Engineer: The target is 2,4-dihydroxyhept-2-ene-1,7-dioic acid aldolase from Paracoccus.

Target sequence: MRMTADFPTARAAALTGTMAKHFGHKIPVTHDDRLAVLTFEMGVARIEAQDASLHLTLEAADTESLERLRAVIESHLMRFAHREEPAPPAWTPPA

Starting minibinder: SAMEEIEGLLEELAGRPEVQALGRRHPELFRAALRKAEGLIREAREAENPEAVKQDTLDQIDDAIFSFVDDAHEPEGLPFQ

Computed backbone of the complex, before any changes:
Amino acid sequence: MRMTADFPTARAAALTGTMAKHFGHKIPVTHDDRLAVLTFEMGVARIEAQDASLHLTLEAADTESLERLRAVIESHLMRFAHREEPAPPAWTPPA
Amino acid sequence: SAMEEIEGLLEELAGRPEVQALGRRHPELFRAALRKAEGLIREAREAENPEAVKQDTLDQIDDAIFSFVDDAHEPEGLPFQ
Repeated sequence: MRMTADFPTARAAALTGTMAKHFGHKIPVTHDDRLAVLTFEMGVARIEAQDASLHLTLEAADTESLERLRAVIESHLMRFAHREEPAPPAWTPPA
Repeated sequence: SAMEEIEGLLEELAGRPEVQALGRRHPELFRAALRKAEGLIREAREAENPEAVKQDTLDQIDDAIFSFVDDAHEPEGLPFQ
């Protein structure tokens, strides 16, 4: 099961790094300047920094796990991006 | 100013009702998070150019408080809330 979204931001690289640092204390994370891969028990999240957005890709075994992963990623992005007052990511339907 | 924005962020985040409620239930975790954030403020104040480190400092204060929020929910069985 997979979901994707684009998240507009002026701070794509900074948000990617902050997410990687934050979760790296708790779960396996690989990270460079443009890509973070976060490996949760319920699934895997990819955060890719674009010039003016993040491209988000979530993968999980079933819909319940995918939705739990989406809720974690979305809530933390909204928290860390709070100073930009962003709209939530517009997720594609699970596929 | 850079320092006003940096200090203001900590005041805002720590003052949020949900953060205060978690702080009352987990006072030692909250105190540790506040000490970390205050250390970041002190480092920025002592920098040659606080404006040059402002965004990184703001991001680290965000991380200190939101890590406390996650850590406070973990003993309650609600990780990453």

Analyst: All structures and binding outcomes here are computed predictions, not measurements.

Engineer: Does the D70Q edit make this a weaker binder?

Analyst: Yes, it is predicted to be much weaker. In the binder's fourth helix, D70 hydrogen-bonds to the target's H22 and H76, rests against H76 and forms a salt bridge with R79. Glutamine is longer and uncharged, and with it no reliable bound arrangement emerges. Either difference could upset the fit among these polar side chains. The starting sequence remains the working design.

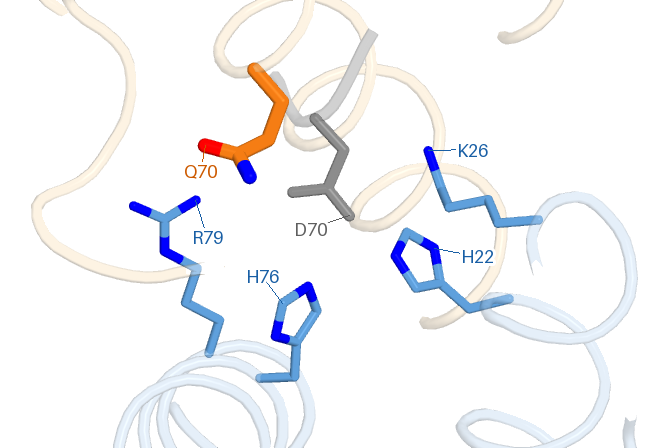
D70Q is shown with the old side chain in gray, the new one in orange, and target residues H22, K26, H76 and R79 in blue. Throughout, dashed lines are the polar contacts of just the one model drawn; a bond that most other predictions lack is treated as absent in the text.

Engineer: Briefly, what does D63G do to binding?

Analyst: It impairs predicted binding severely, so we keep D63. That aspartate, in the same helix, lies against the target's H22 and hydrogen-bonds to it. With glycine, the binder has no convincing placement on the target. Glycine removes the side chain and also tends to loosen helices, so the cost may come from both contact and shape.

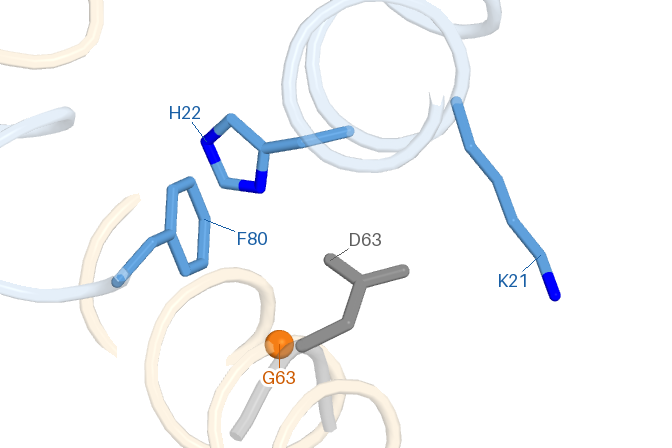
D63G is shown with target residues K21, H22 and F80.

Engineer: Give me a call on F80M: keep, cut, or indifferent?

Analyst: Cut; predicted binding worsens. The binder's F80, in the loop at its tail, nestles against the target's F23, K26, F40 and V72. Methionine gives up that packing and makes only a backbone hydrogen bond to target R79, while binder D70 gains some packing with target H22. A flat, rigid ring probably fills this largely hydrophobic patch better than a flexible chain.

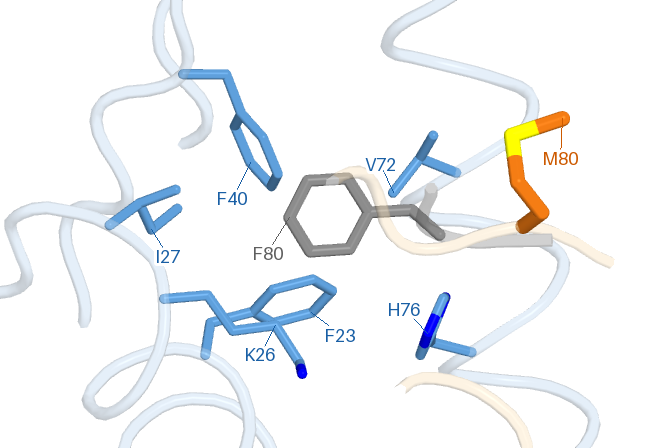
F80M is shown with target residues F23, K26, I27, F40, V72 and H76.

Engineer: Is the effect of D71F on affinity positive, negative, or null?

Analyst: Negative, by prediction, so it is dropped. D71, in the binder's fourth helix, forms a salt bridge with the target's K26. Phenylalanine cannot pair with that charge and finds no lasting contact of its own. Binder D70 picks up a bridge to K26, but apparently that does not compensate.

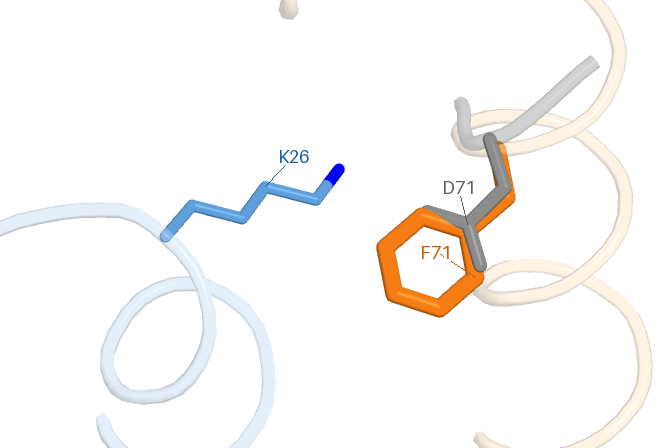
D71F is shown with target residue K26.

Engineer: Would F66K weaken binding?

Analyst: Yes, the predicted loss is large. The binder's F66 sits midway along the helix's binding face, against the target's R79, F80 and H82. With lysine, no dependable complex is predicted. It replaces a broad nonpolar surface with a positive charge beside an arginine, so lost packing and repulsion are both plausible causes. F66 stays.

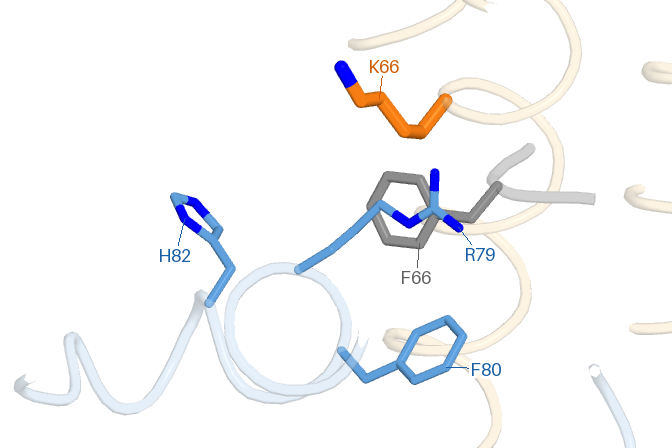
F66K is shown with target residues R79, F80 and H82.

Engineer: D59E and binding?

Analyst: Badly impaired in the prediction, and not carried forward. D59, earlier in that helix, forms salt bridges with the target's R11 and R83. Glutamate keeps the charge and adds just a methylene group, yet the binder no longer docks convincingly. I infer that the acid has to sit at aspartate's distance from the backbone to fit between these arginines.

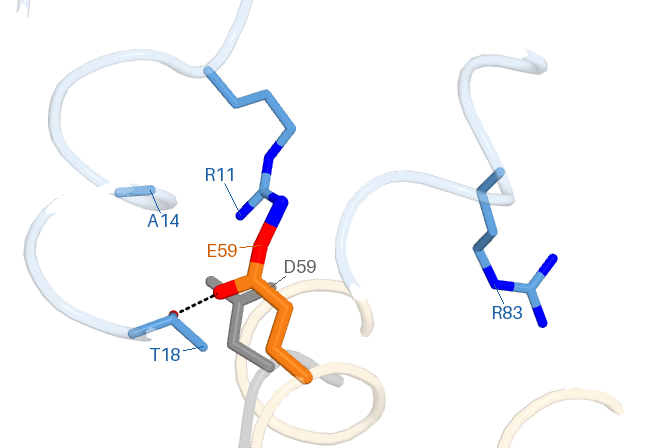
D59E is shown with target residues R11, A14, T18 and R83.

Engineer: Should we keep D62E, cut it, or call it indifferent?

Analyst: Cut it; computed binding falls sharply. The binder's D62, a helical turn past D59, touches the target's F80, hydrogen-bonds to H82 and forms a salt bridge with R83. Glutamate preserves all of that, although binder Q55 loses its hydrogen bond to R83. The longer chain may strain the local fit, but the contacts do not explain so large a drop.

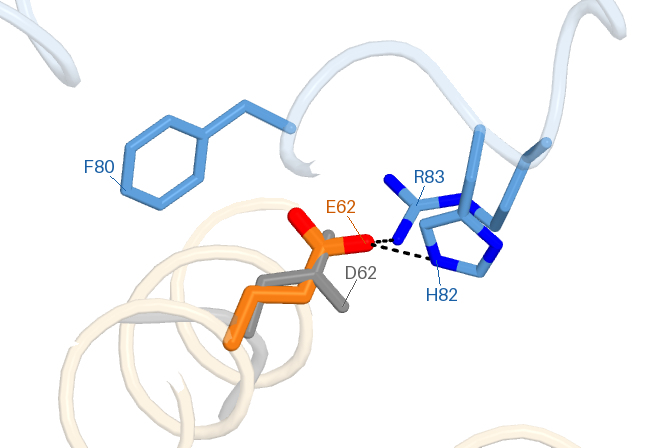
D62E is shown with target residues F80, H82 and R83.

Engineer: Is F66L positive, negative, or null for affinity?

Analyst: Negative in the prediction, though milder than lysine there. Leucine still meets the target's R79 and F80, and exchanges H82 for H22 and H76. Elsewhere, binder D70 loses its salt bridge to target R79, binder Q81 its backbone hydrogen bond to that arginine, and binder F80 its contact with target V72. The phenyl ring may help hold the surrounding interface in place, so we retain it.

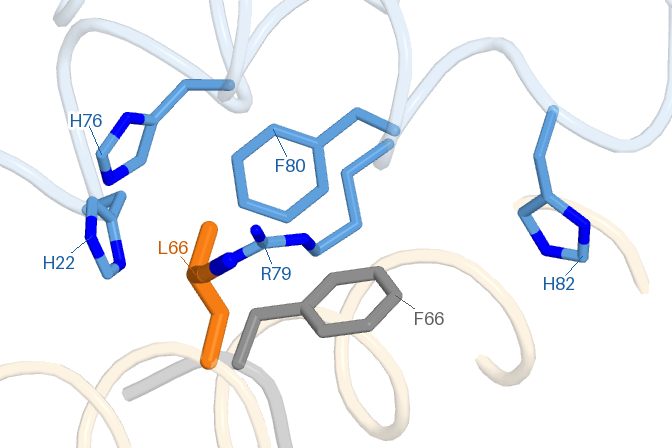
F66L is shown with target residues H22, H76, R79, F80 and H82.

Engineer: Do we get a weaker binder with D70N?

Analyst: Yes, far weaker as modelled, with no trustworthy bound structure. Asparagine is nearly the size of aspartate and could in principle hydrogen-bond to the target's H22 and H76, but it cannot form the salt bridge to R79. Since glutamine also fares badly, the missing negative charge is the likely common cause. The working design is still the starting sequence.

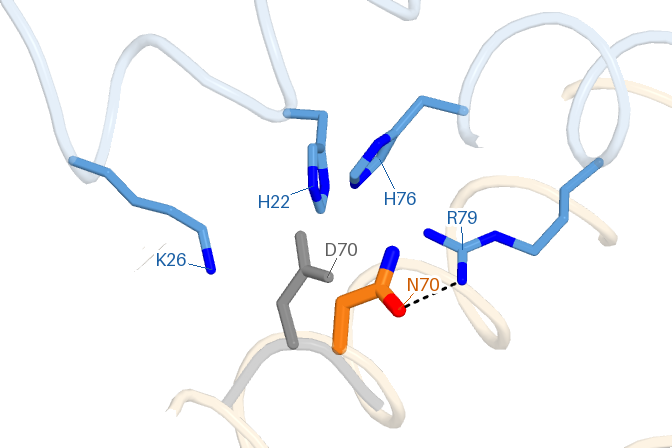
D70N is shown with target residues H22, K26, H76 and R79.

Engineer: Briefly, how does L9N affect binding?

Analyst: It improves predicted binding greatly, and this candidate becomes the working design. L9, in the binder's first helix, only grazes the target's H82. Asparagine hydrogen-bonds to target R83, while binder Q55 gives up its own bond to that arginine. A small polar group probably suits this charged neighborhood better than leucine, and it ties another helix to the target. Still, that exchange alone hardly explains the size of the gain.

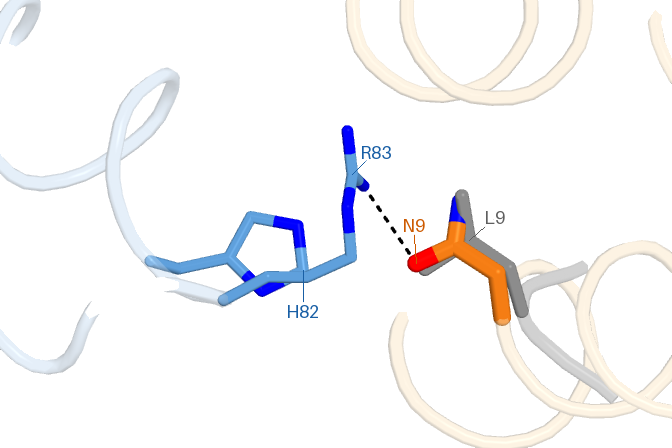
L9N is shown with target residues H82 and R83.

Engineer: Your call on Q60N: keep, cut, or indifferent?

Analyst: Indifferent; predicted binding is about level, so the working design retains Q60. In the binder's fourth helix, that glutamine just brushes the target's K21, whereas asparagine hydrogen-bonds to it. A bond to a flexible lysine may gain little over the bonds both partners could make with water.

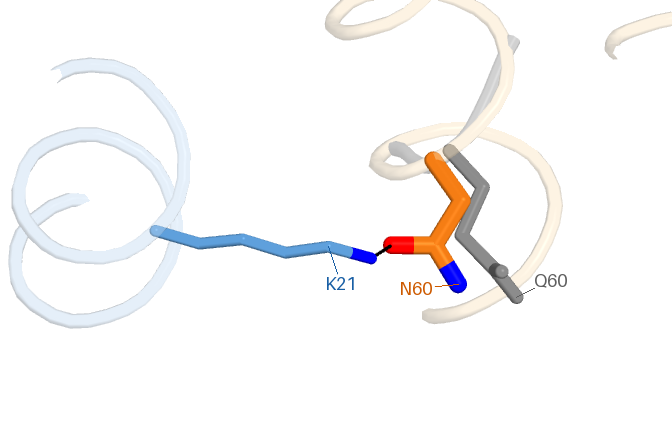
Q60N is shown with target residue K21.

Engineer: Which way does Q55E move affinity, if at all?

Analyst: Upward, according to the prediction. In the working design, Q55 sits early in the fourth helix and makes only glancing contact with the target's R11. Glutamate has almost the same shape but adds a negative charge, and it forms a salt bridge with R11. Better charge matching is the likely reason for the gain. The working design now carries L9N+Q55E.

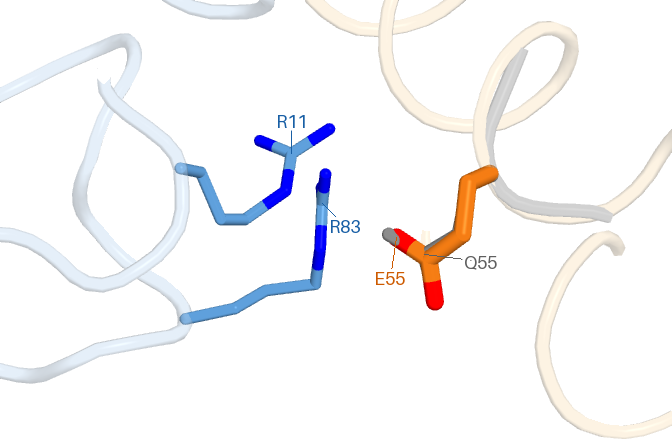
Q55E is shown with target residues R11 and R83.

Engineer: Does L13F+D70E make for a weaker binder?

Analyst: Yes, a much weaker one by prediction, and neither edit is kept. L13, in the binder's first helix, skims the target's H82, while phenylalanine there makes no persistent contact. E70 preserves the aspartate's interactions with target H22, H76 and R79 and adds a salt bridge to K26. Meanwhile, binder D63 takes over from D62 in touching target F80, and binder F66 leaves target H82. Extra bulk at either position could disturb the fit, but this candidate cannot tell us which edit is responsible.

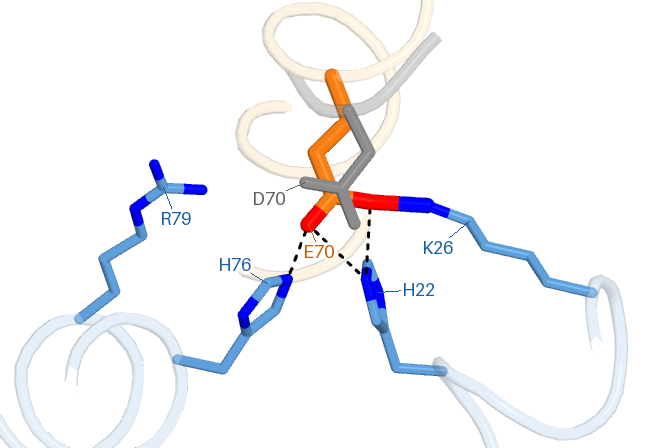
D70E, made together with L13F, is shown with target residues H22, K26, H76 and R79.

Engineer: The short version on D63E and binding?

Analyst: It impairs predicted binding, so D63 stays. Glutamate keeps the hydrogen bond and packing with the target's H22, and also reaches target F80. Those contacts offer no clear reason for a loss. Taken with the glycine result, it suggests that this position needs a side chain, and that a short one sits best against the histidine.

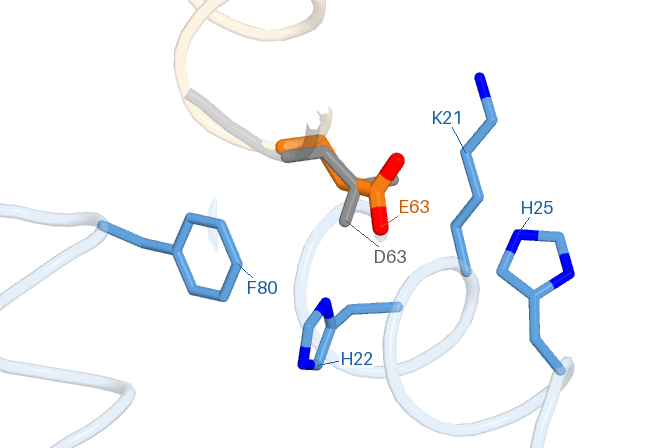
D63E is shown with target residues K21, H22, H25 and F80.

Engineer: Keep, cut, or indifferent on D70L?

Analyst: Cut; modelled binding is far worse. Leucine lies against the target's H22, H76, R79 and F80, but makes none of the aspartate's polar bonds, and the binder shifts. Binder D63 moves its hydrogen bond from target H22 to T18, E55 loses its bridge to target R11, and D62 comes off target F80. New packing of binder D59 with R11 and of D63 with T18 does not make up for it. Hydrophobic contact seems a poor substitute for a well-placed acid here.

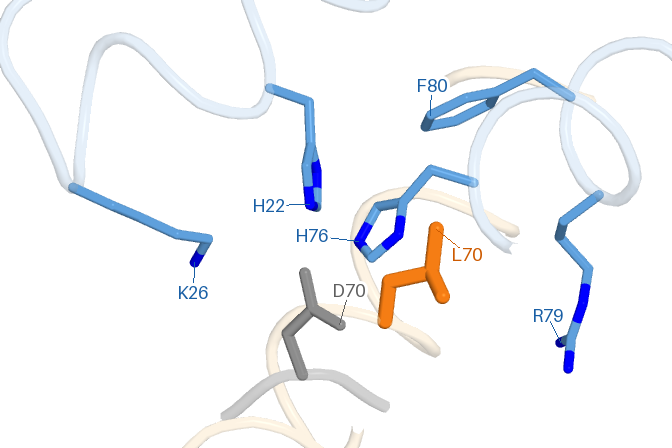
D70L is shown with target residues H22, K26, H76, R79 and F80.

Engineer: For affinity, is F66Y positive, negative, or null?

Analyst: The predicted effect is negative, and we stay with F66. Tyrosine keeps the ring against the target's R79 and F80 but loses contact with H82, and its hydroxyl gains no hydrogen bond to the target. With lysine and leucine also worse, the site appears to favor an aromatic ring without a polar tip.

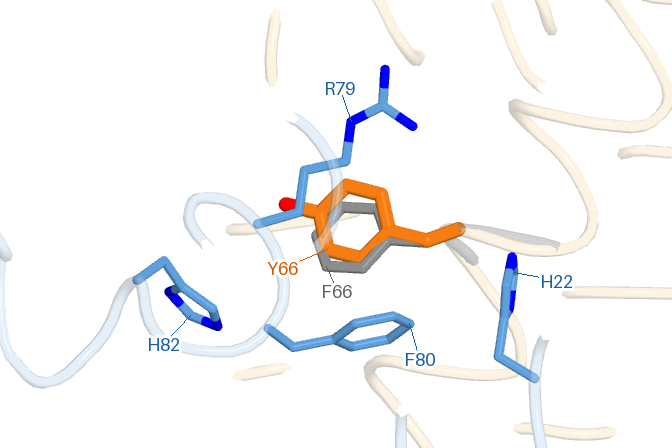
F66Y is shown with target residues H22, R79, F80 and H82.

Engineer: Is the binder weaker with L58M+Q81A?

Analyst: No, it is predicted to be stronger, and both edits enter the working design. In the fourth helix, M58 leans on the target's R83 as leucine did. At the binder's tail, A81 keeps glutamine's hydrogen bond to target R79, which uses only the backbone. Binder E55 gains a salt bridge to R83, while F66 loses contact with target H82, so that contact is apparently dispensable. The new bridge may explain the gain, but neither edit can be credited alone.

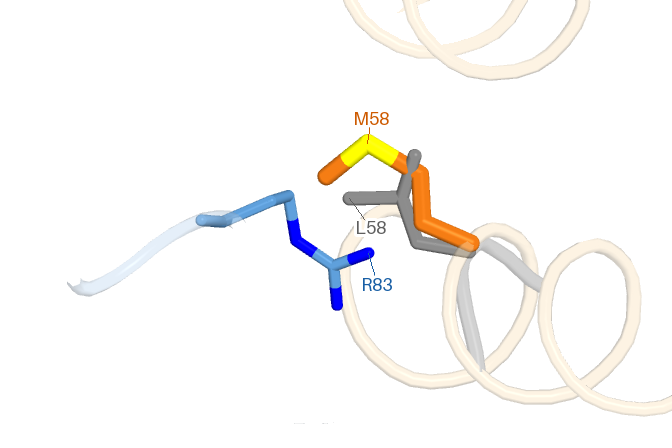
L58M, made together with Q81A, is shown with target residue R83.

Engineer: Which design comes out best overall?

Analyst: The one carrying L9N+Q55E+L58M+Q81A. It is predicted to bind far better than the start, with a confidently modelled interface.

Final sequence: SAMEEIEGNLEELAGRPEVQALGRRHPELFRAALRKAEGLIREAREAENPEAVKEDTMDQIDDAIFSFVDDAHEPEGLPFA

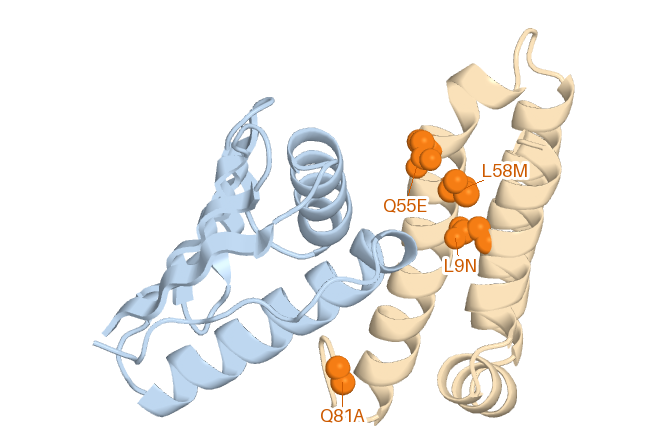
The final complex is shown with the target in pale blue, the binder in pale orange, and side chains that differ from the start as orange spheres.

Engineer: What does this target want from a binder?

Analyst: The predictions favor an acidic helix face against the target's arginines and histidines. Binder D59 pairs with target R11 and R83, D62 with H82 and R83, D63 with H22, and D70 with H22, H76 and R79. Around the R11 and R83 site, they also favor an acid at binder position 55 and a small polar asparagine at 9, with methionine at 58 accepted. Phenylalanine is preferred at binder position 66, against target R79 and F80, and at binder position 80, on the patch around target F23, F40 and V72.

The same predictions argue against lengthening the aspartates at binder positions 59, 62 and 63, putting glycine at 63, neutralizing 70, trading the acid at 71 for a ring, or replacing the phenylalanines at 66 and 80. Here, a matching charge seems to need the right reach as well, and an added contact is no guarantee of better predicted binding.